A small helical binder on the surface of peptide deformylase

The target is bacterial peptide deformylase, an enzyme that removes the formyl group from the start of newly made proteins. The binder is a minibinder of three helices and a short tail. It covers a surface of mixed character: a rim rich in acidic side chains, a central stretch of loop and strand with a histidine and a phenylalanine exposed, and a greasy hollow beside a helix. Everything said here about structure and binding comes from computer prediction, and nothing has been measured in a laboratory. Each step starts from the best design so far, and its replacements are carried forward only if the new design ranks better.

Target sequence: MALMVVIKYGDPMLRKKCAKVTDFSNLPILVDDMFDTMYEEEGIGLAANQVGVDLNLMVIDVSHTVETDDTHTFVNGEITDSWGDSVFEEGCLSIPEVRLEVKRPEFIKFKYQTIDGNEKEEEFTGLLGRAIQHEIDHLNGILIIDRVSPIVRMQVKKQLKEIEKESKQKKTPKDRKESFVL

Starting binder sequence: MTEEMRERGRRLRKAAEGREEFKEDREEYVREEAREYWEEHPEYKEGPDSAEFLIKITLLLFGF

Folding the sequences together gives this model.
């Protein structure tokens, strides 16, 4: 199974609101490939649209913390409530070498389905809660550059243009097709 | 059950085993980097093993 290609800033897939998953039968294979891709890219989370798949699906591994020993797969997730405040620096696999201070709620209430289609709603906090919020943003077409002031965004504008330029030069239907294994 | 389906099942199991090894390496890496960062930043009162500090270091080392 080939590793998937992480889509970079400038590709319209990163600006889509992703489709609801209705067919769960091939999810285990896609999820496995997303985890492998996430680890190869040194990530702690990955949304399906970051690998060119238009599905409300994300994978997270923050099991190096005391919060959890598990990896997480969230299907059709939706944040239904949030409260508190936290500020941390975040990077994005789709925006290489850009790190920004992002303010987010400390706590979320999050409704989702498991890989088997079972519905759940839980509260999350800490690193896992922040990771969920970052990946949900991706699945709604939102990037960390949208979560900062215009002044901060201007400071990284040159880097964003360079990434966008490279993304468009490498974009072909054949190359993108090879990055999707479903 | 076809051979293709059985082969997919075998690949999924092998990938899960590999993820466990990667998790262990990641834990060690983050803890070492956190300790080094903490030693260079005496303004932090919490030790290098505190949850908040490990979150900070993880987010400096990894992306989403």
């Amino acid at each position: 199974m080939a590793l998937m290609v992480v889509i970079k800033y400038g590709d319209p897939m990163l600006r889509k609101k992703c489709a609801k998953v209705t067919d769960f039968s091939n999810l285990p294979i896609l999820v496995d490939d997303m985890f492998d891709t996430m680890y190869e890219e040194e990530g702690i989370g990955l949304a399906a649209n970051q690998v060119g798949v238009d599905l409300n699906l994300m994978v997270i591994d923050v099991s190096h913390t005391v919060e959890t020993d598990d990896t997480h797969t969230f299907v059709n997730g939706e944040i239904t409530d949030s409260w508190g405040d936290s500020v941390f620096e975040e990077g994005c696999l789709s925006i290489p070498e850009v790190r920004l201070e992002v303010k987010r709620p400390e706590f979320i209430k999050f409704k989702y389905q498991t890989i088997d289609g079972n519905e759940k709603e839980e509260e999350f906090t800490g690193l896992l809660g922040r990771a969920i919020q970052h990946e949900i943003d991706h699945l709604n077409g939102i990037l960390i550059i949208d979560r900062v002031s215009p002044i901060v965004r201007m400071q990284v504008k040159k880097q964003l243009k360079e990434i966008e330029k490279e993304s468009k030069q490498k974009k072909t239907p054949k190359d993108r097709k090879e990055s999707f294994v479903l | 059950m076809t051979e293709e389906m059985r082969e997919r099942g075998r690949r999924l199991r092998k990938a899960a085993e590999g993820r466990e090894e990667f998790k262990e390496d990641r834990e060690e890496y983050v803890r070492e980097e956190a300790r080094e960062y903490w030693e260079e930043h005496p303004e932090y009162k919490e030790g290098p093993d505190s949850a908040e500090f490990l979150i900070k270091i993880t987010l400096l080392l990894f992306g989403f």

In the starting design, the binder's helix 2 lies along the acidic rim. There its R19 and F22 rest against the target's Y39, while R26, E27 and V30 gather around the target's H64. Helix 3 supplies the greasy middle: I55 and L59 lie against F88 and L127 of the target, and T58 reaches I44, H64 and L127. The binder's tail ends in F64, which sits among the target's I44, A131 and H134 and pairs backbone to backbone with G91 and L93.

Step 1 makes two replacements in helix 3, I55F and L60D. The new design ranks worse, so the starting design stays. Before the change, I55 touches the target's F88, G126 and L127, and L60 lies against E89 while its backbone bonds to R99. The model settles on no reliable placement for the changed binder, so its new contacts cannot be read. One plausible cause is the polar side chain at position 60, where a greasy one had been.

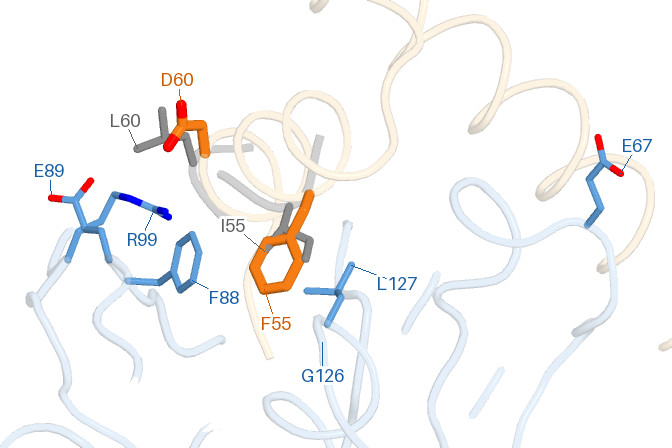
I55F and L60D on the binder, with the old side chains in gray, the new ones in orange, and target residues including F88, E89, R99 and L127 in blue. Dashes in these pictures mark polar contacts in a single prediction; the text goes by what most predictions agree on, which may be fewer bonds.

Step 2 combines F22Y and E27R in helix 2 with F64L at the tail. This version is more likely to bind, by the model, and becomes the best design so far. Y22 keeps its place against the target's Y39. R27 still touches H64 and now forms a salt bridge with the target's D69, which the acidic E27 could not do. L64 keeps I44, E90, A131 and H134 but gives up E135 and a backbone bond to Q50. The opposite charges at R27 and D69 probably help, though the three replacements are not tested apart.

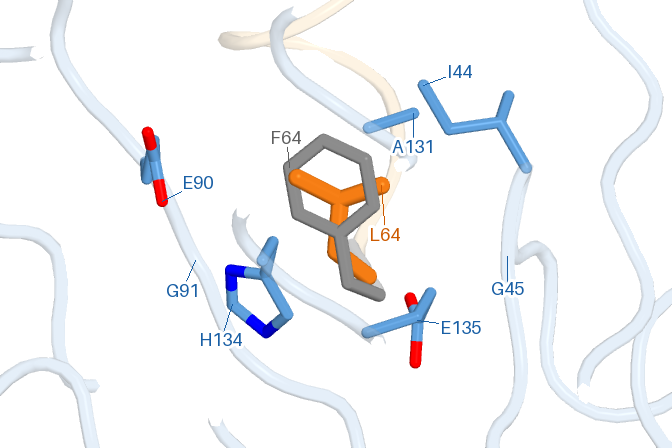
F64L at the binder's tail, beside the target's I44, E90, G91, A131 and H134.

Step 3 changes the loop between helices 2 and 3, with K45G and D49E. The pair is computed to be favorable and is carried forward. Neither position has a steady contact with the target, before or after. Elsewhere, the binder's R13 gains a bond to the backbone of the target's E40 and leans on E42, while L64 loses its touch on E90. These shifts are small, and the contacts do not really explain the gain.

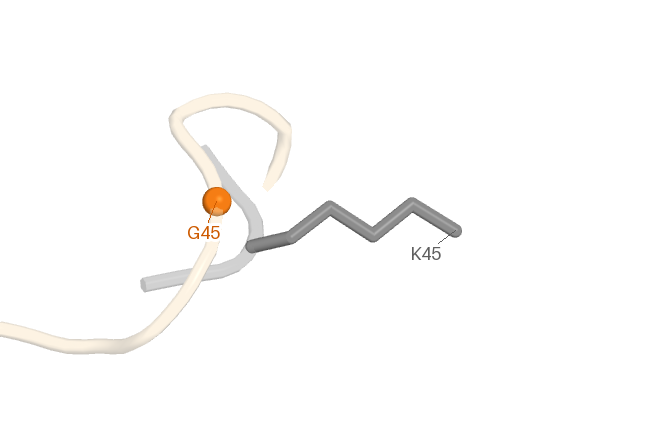
K45G in the binder's loop, with no target residue close enough to be drawn.

Step 4 brings polar side chains to two greasy positions, L59N in helix 3 and L64R at the tail. The result ranks far worse, and the best design so far is kept. L59 had been lying against the target's F88 and L127, and L64 against I44, A131 and H134. The changed binder has no dependable predicted placement, so what N59 and R64 would touch is unknown. Polar groups facing these greasy patches are a likely reason for the drop.

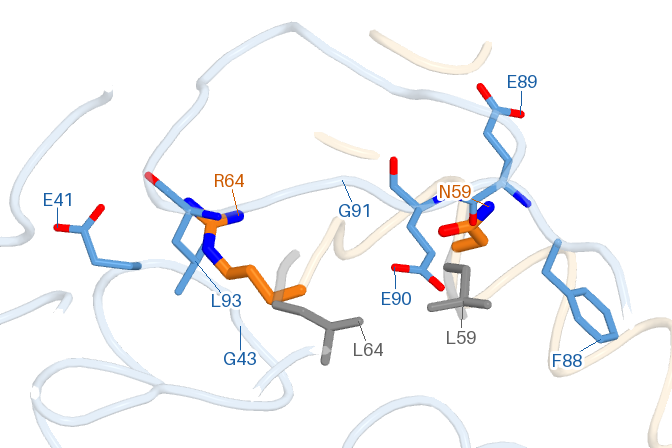
L64R and L59N laid onto the earlier design's pose, near the target's F88, E89, E90, G91 and L93.

Step 5 joins K23L in helix 2, L59Y in helix 3 and L64A at the tail. It is predicted to destabilize the complex strongly, and none of the three is kept. Y59 holds on to F88 and L127 and adds R130, and L23 moves from the target's Y39 to S63. A64 still pairs with the backbone of G91 and L93, but it no longer touches I44 or A131. The small alanine probably fills the hollow poorly, although its share of the loss cannot be separated from that of the other two.

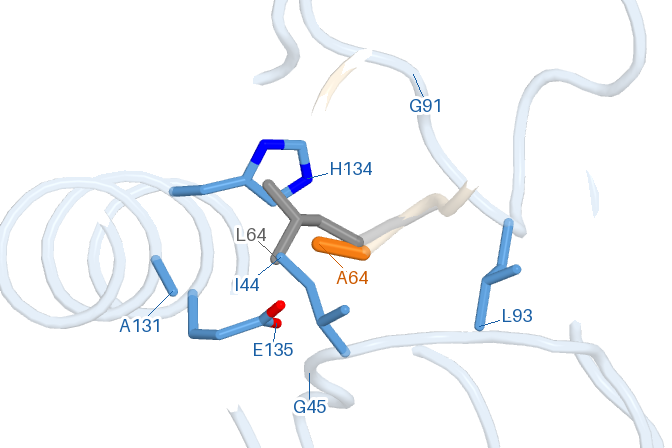
L64A at the binder's tail, with the target's I44, G91, L93, A131 and H134.

Step 6 alters the tail alone, with F62D and L64F. This design is far less likely to bind, by the model, and is set aside. F62 had been resting on the target's E42 and I44, with its backbone bonded to R99. Again the model gives no trustworthy placement, so the new contacts are unknown. An acidic D62 close to the acidic E42 would be expected to repel it, while the effect of F64 by itself stays open.

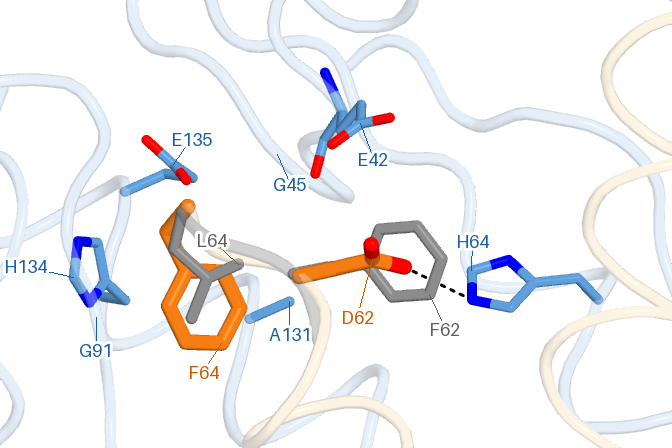
L64F and F62D in the binder's tail, near the target's E42, H64, G91, A131 and H134.

Step 7 pairs A15T, in the loop after helix 1, with T58V in helix 3. The new design ranks better and is carried forward. T15 touches nothing on the target, just like A15. V58 gives up the hydrogen bond that T58 made to the target's H64, yet keeps its contact with I44, H64 and L127. A greasy side chain plausibly suits I44 and L127 better than a polar one of similar size. Helix 1 also shifts, so that the binder's R6 now forms a salt bridge with E42.

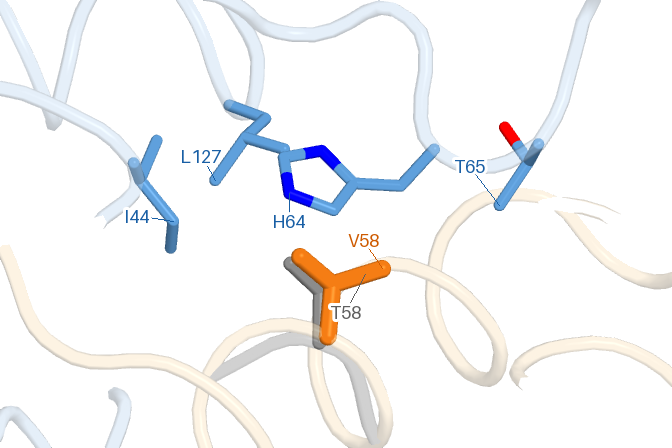
T58V in helix 3 of the binder, facing the target's I44, H64, T65 and L127.

Step 8 replaces R10 in helix 1 and the tail's leucine, with R10M and L64K. Together they are computed to be strongly unfavorable, and the best design so far stands. M10 still lies against the target's E40 but cannot keep the salt bridge that R10 made there. K64 touches the same residues as L64 and even gains a salt bridge with E90. That extra bond does not rescue the design, perhaps because a charge sits badly beside I44 and A131.

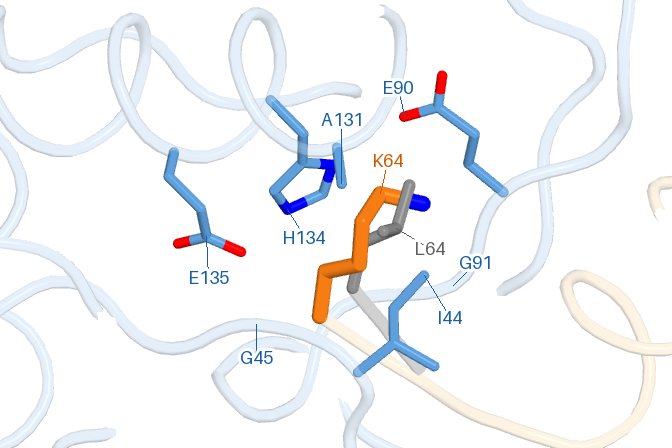
L64K at the binder's tail, with the target's I44, E90, G91, A131 and H134.

Step 9 tries R19I in helix 2 and L61F in helix 3. The outcome is about level with the best design so far, which therefore stays unchanged. R19 had made salt bridges with the target's D32 and D36 and rested on Y39, and I19 has no steady contact at all. Position 61 only grazes E42 and R99, whichever residue is there. Meanwhile the binder's K23 gains a salt bridge with D61, and R27 a bond to the backbone of V66, which may offset what is lost at position 19.

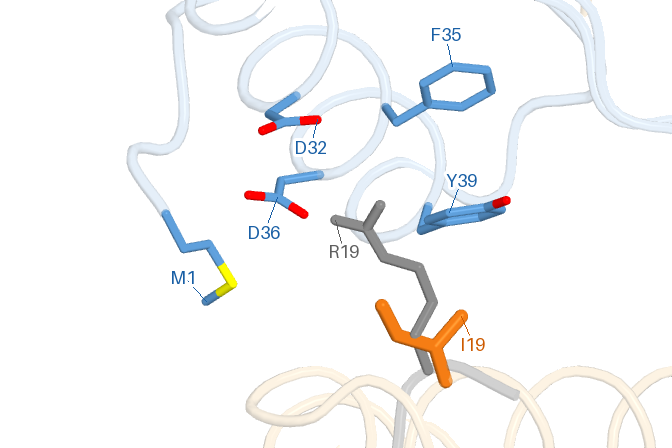
R19I in helix 2 of the binder, near the target's D32, D36 and Y39.

Step 10 makes three replacements in helix 3: V58F, L60R and L61N. The set ranks far worse and is dropped. F58 keeps every contact of V58 and adds the target's V62, while R60 still bonds to R99 through its backbone. On helix 2, however, the binder's R26 loses its salt bridge with D61 and its contacts with S63 and H64. The larger ring at position 58 may push the helices out of place, but R60 and N61 could also be at fault.

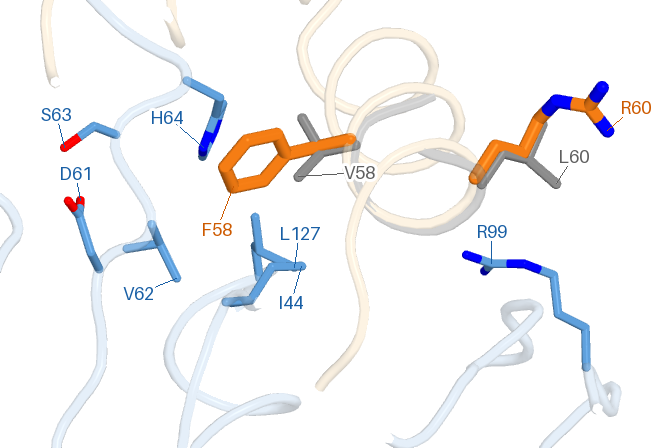
V58F and L60R in helix 3 of the binder, with the target's I44, V62, H64, R99 and L127.

Step 11 changes two arginines that face the acidic rim, R10K and R19G. The design is predicted to be less stable in complex, and neither replacement is kept. K10 carries the same charge as R10 but has no steady contact with E40, and G19 has no side chain to reach D32, D36 or Y39. The salt bridges from R6 to E42 and from R13 to E40 disappear too. This loss of charge pairing along the rim is the likeliest reason.

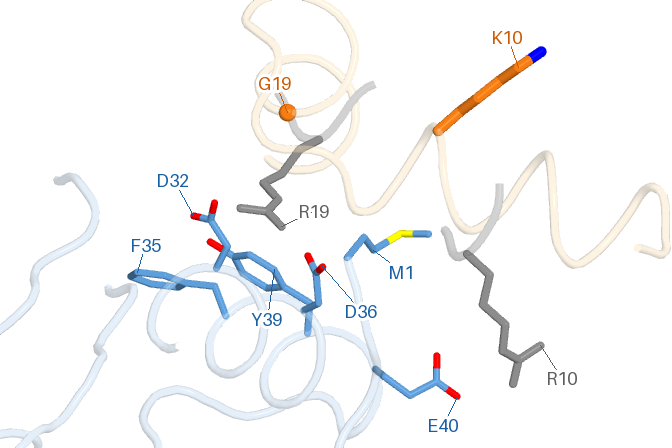
R19G and R10K on the binder, near the target's D32, D36, Y39 and E40.

Step 12 puts E52L and L59A into helix 3. This version ranks worse, and the best design so far remains. L52 loses the contact that E52 had with the target's F88. A59 still touches F88 and keeps its backbone bond to R99, but is out of touch with L127. Alanine probably offers too little greasy surface here, though E52L may share the blame.

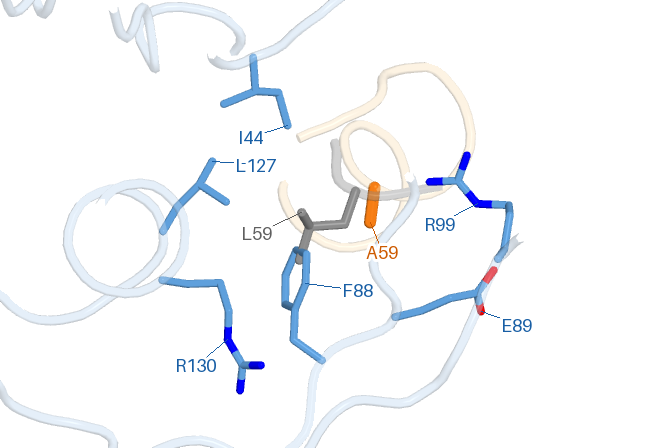
L59A in helix 3 of the binder, with the target's F88, R99, L127 and R130.

Step 13 shortens two arginines, with R6T in helix 1 and R27N in helix 2. The change is computed to be highly unfavorable and is not carried forward. T6 only grazes E42, where R6 had a salt bridge. N27 still bonds to the backbone of the target's S63 and touches H64, but it no longer reaches T65, V66 or E67. The lost charge pairing and reach fit the result, without showing which position matters more.

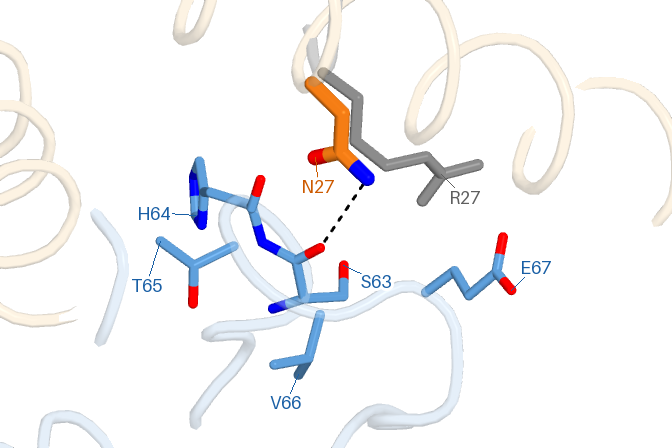
R27N in helix 2 of the binder, near the target's S63, H64, T65, V66 and E67.

Step 14 returns to the same two positions with R6A and R27Y. By the model, binding becomes far less likely, and both are discarded. A6 has no steady contact, so the link to E42 is gone. Y27 loses the bond to the backbone of S63 and has only fleeting contact with S63, H64 and E67. An aromatic ring does not replace the long, charged arginine here, as far as these contacts show.

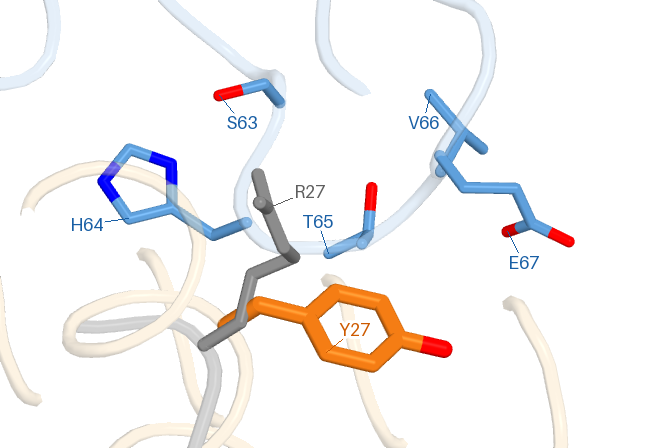
R27Y in helix 2 of the binder, with the target's S63, H64, T65, V66 and E67.

Step 15 leaves R6 alone and makes R27F in helix 2 and L60H in helix 3. The new design ranks worse, and the best design so far is retained. F27 touches H64 and E67 but lacks the bond to the backbone of S63 and the contacts with T65 and V66. H60 keeps the backbone bond to R99. The binder's R26 also gives up its salt bridge with D61. The uncharged ring at position 27 probably contributes, while the part played by H60 is unclear.

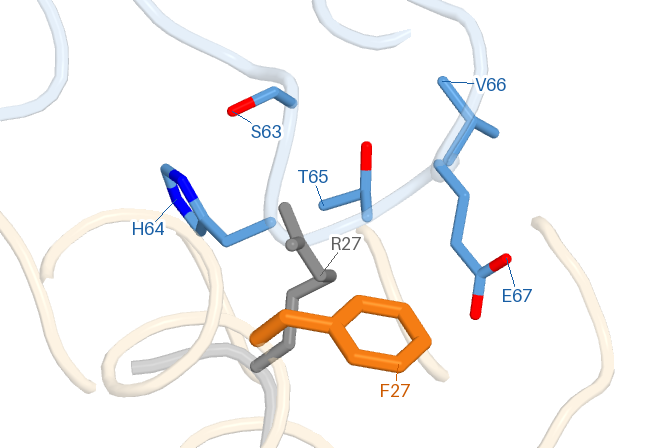
R27F in helix 2 of the binder, facing the target's S63, H64, V66 and E67.

Step 16 combines Y22W in helix 2 with L64Q at the tail. The pair is predicted to destabilize the complex, so it goes no further. W22 keeps Y39 and adds H64. Q64 bonds to H134 and, through its backbone, to Q50, but loses E90. Nearby, R26 loses its bonds to D61 and S63, and K23 takes up both. A polar side chain in the greasy hollow is a reasonable suspect, since the contacts gained do not make up for the change.

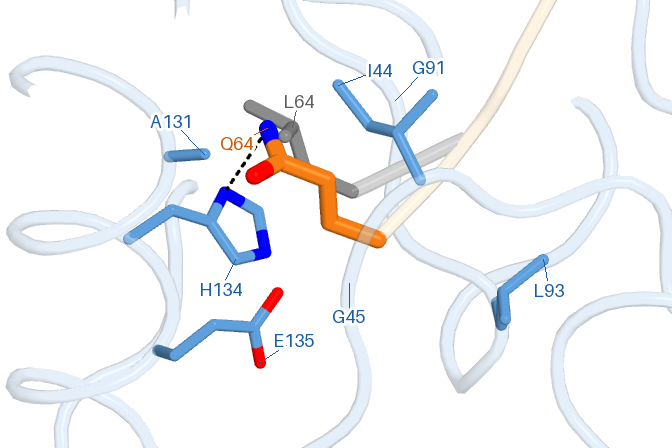
L64Q at the binder's tail, with the target's I44, G91, A131 and H134.

Step 17 replaces R10H in helix 1 and K23V in helix 2. The result ranks worse and is left behind. H10 leaves E40 and lies against the target's M1 instead. V23 settles on S63, where K23 had made only light contact with several residues. R19 swaps its hold on D32 and Y39 for bonds with D61, S63 and D69, and R13 loses its salt bridge with E40. Weaker charge pairing at E40 is a likely part of the cause.

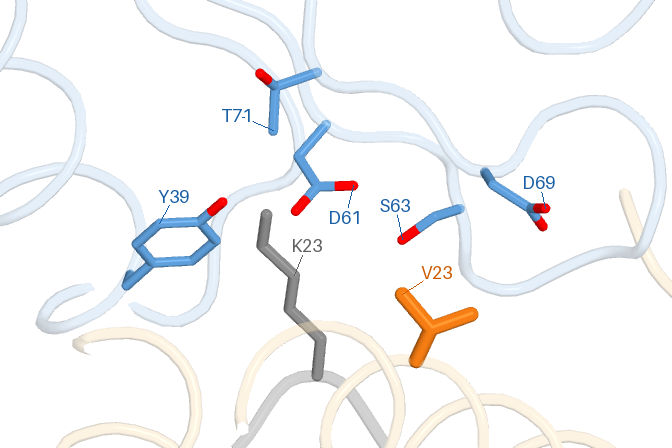
K23V in helix 2 of the binder, near the target's Y39, D61, S63 and D69.

Step 18 takes R6N in helix 1 together with R27L in helix 2. It is far less likely to bind, by the model, and the best design so far is unchanged. N6 only brushes E42. L27 rests on T65 but loses S63, H64, V66 and E67, and R19 lets go of D32 and Y39. Here too, uncharged side chains probably cannot do the work of the two arginines.

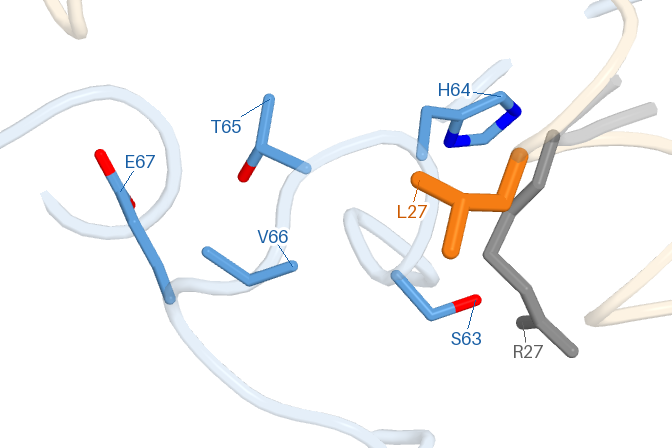
R27L in helix 2 of the binder, with the target's S63, H64, T65, V66 and E67.

The overall best is therefore the design reached at step 7, which ranks far better than the starting one. It carries F22Y, E27R, F64L, K45G, D49E, A15T and T58V.

Final binder sequence: MTEEMRERGRRLRKTAEGREEYKEDRREYVREEAREYWEEHPEYGEGPESAEFLIKIVLLLFGL

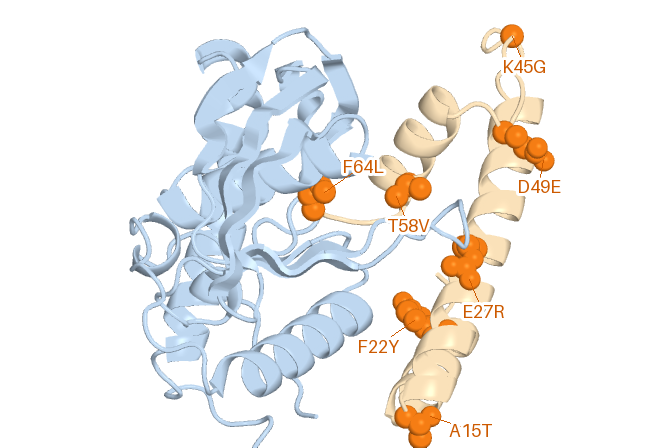
The whole final complex, with the target in pale blue, the binder in pale orange, and the side chains that differ from the start as orange spheres.

What this target wants, according to the predictions, is a binder that is positively charged at the rim and greasy in the middle and at the tail. Along the rim, arginines at binder positions 6, 10 and 13 face the target's E40 and E42. Every replacement tried at 6 or 10 ranks worse, even lysine at 10, though always with a second change alongside. Position 19 is less certain: isoleucine costs nothing clear, while glycine appears only in a losing pair. At position 27, arginine is favored over glutamate, asparagine, tyrosine, phenylalanine and leucine, again never tested alone. It suits a place where a long side chain can reach from S63 to E67.

In helix 3, the predictions favor greasy side chains of moderate size. Valine at position 58 fits between I44, H64 and L127, and phenylalanine there goes with a large loss. Leucine at 59 does better than asparagine, tyrosine or alanine, and leucine at 60 better than aspartate, arginine or histidine, with the same caution about paired changes. At the tail, leucine at position 64 is the most consistent choice. Alanine, lysine and glutamine all keep backbone pairing with G91 and still rank worse, so that pairing alone does not seem to be enough. What to avoid is polar or charged groups in the greasy hollow, acidic ones near E42, and the loss of arginines from the rim. The gain from the loop changes at 45 and 49 is real in the ranking but unexplained by contacts, and is best not turned into a rule.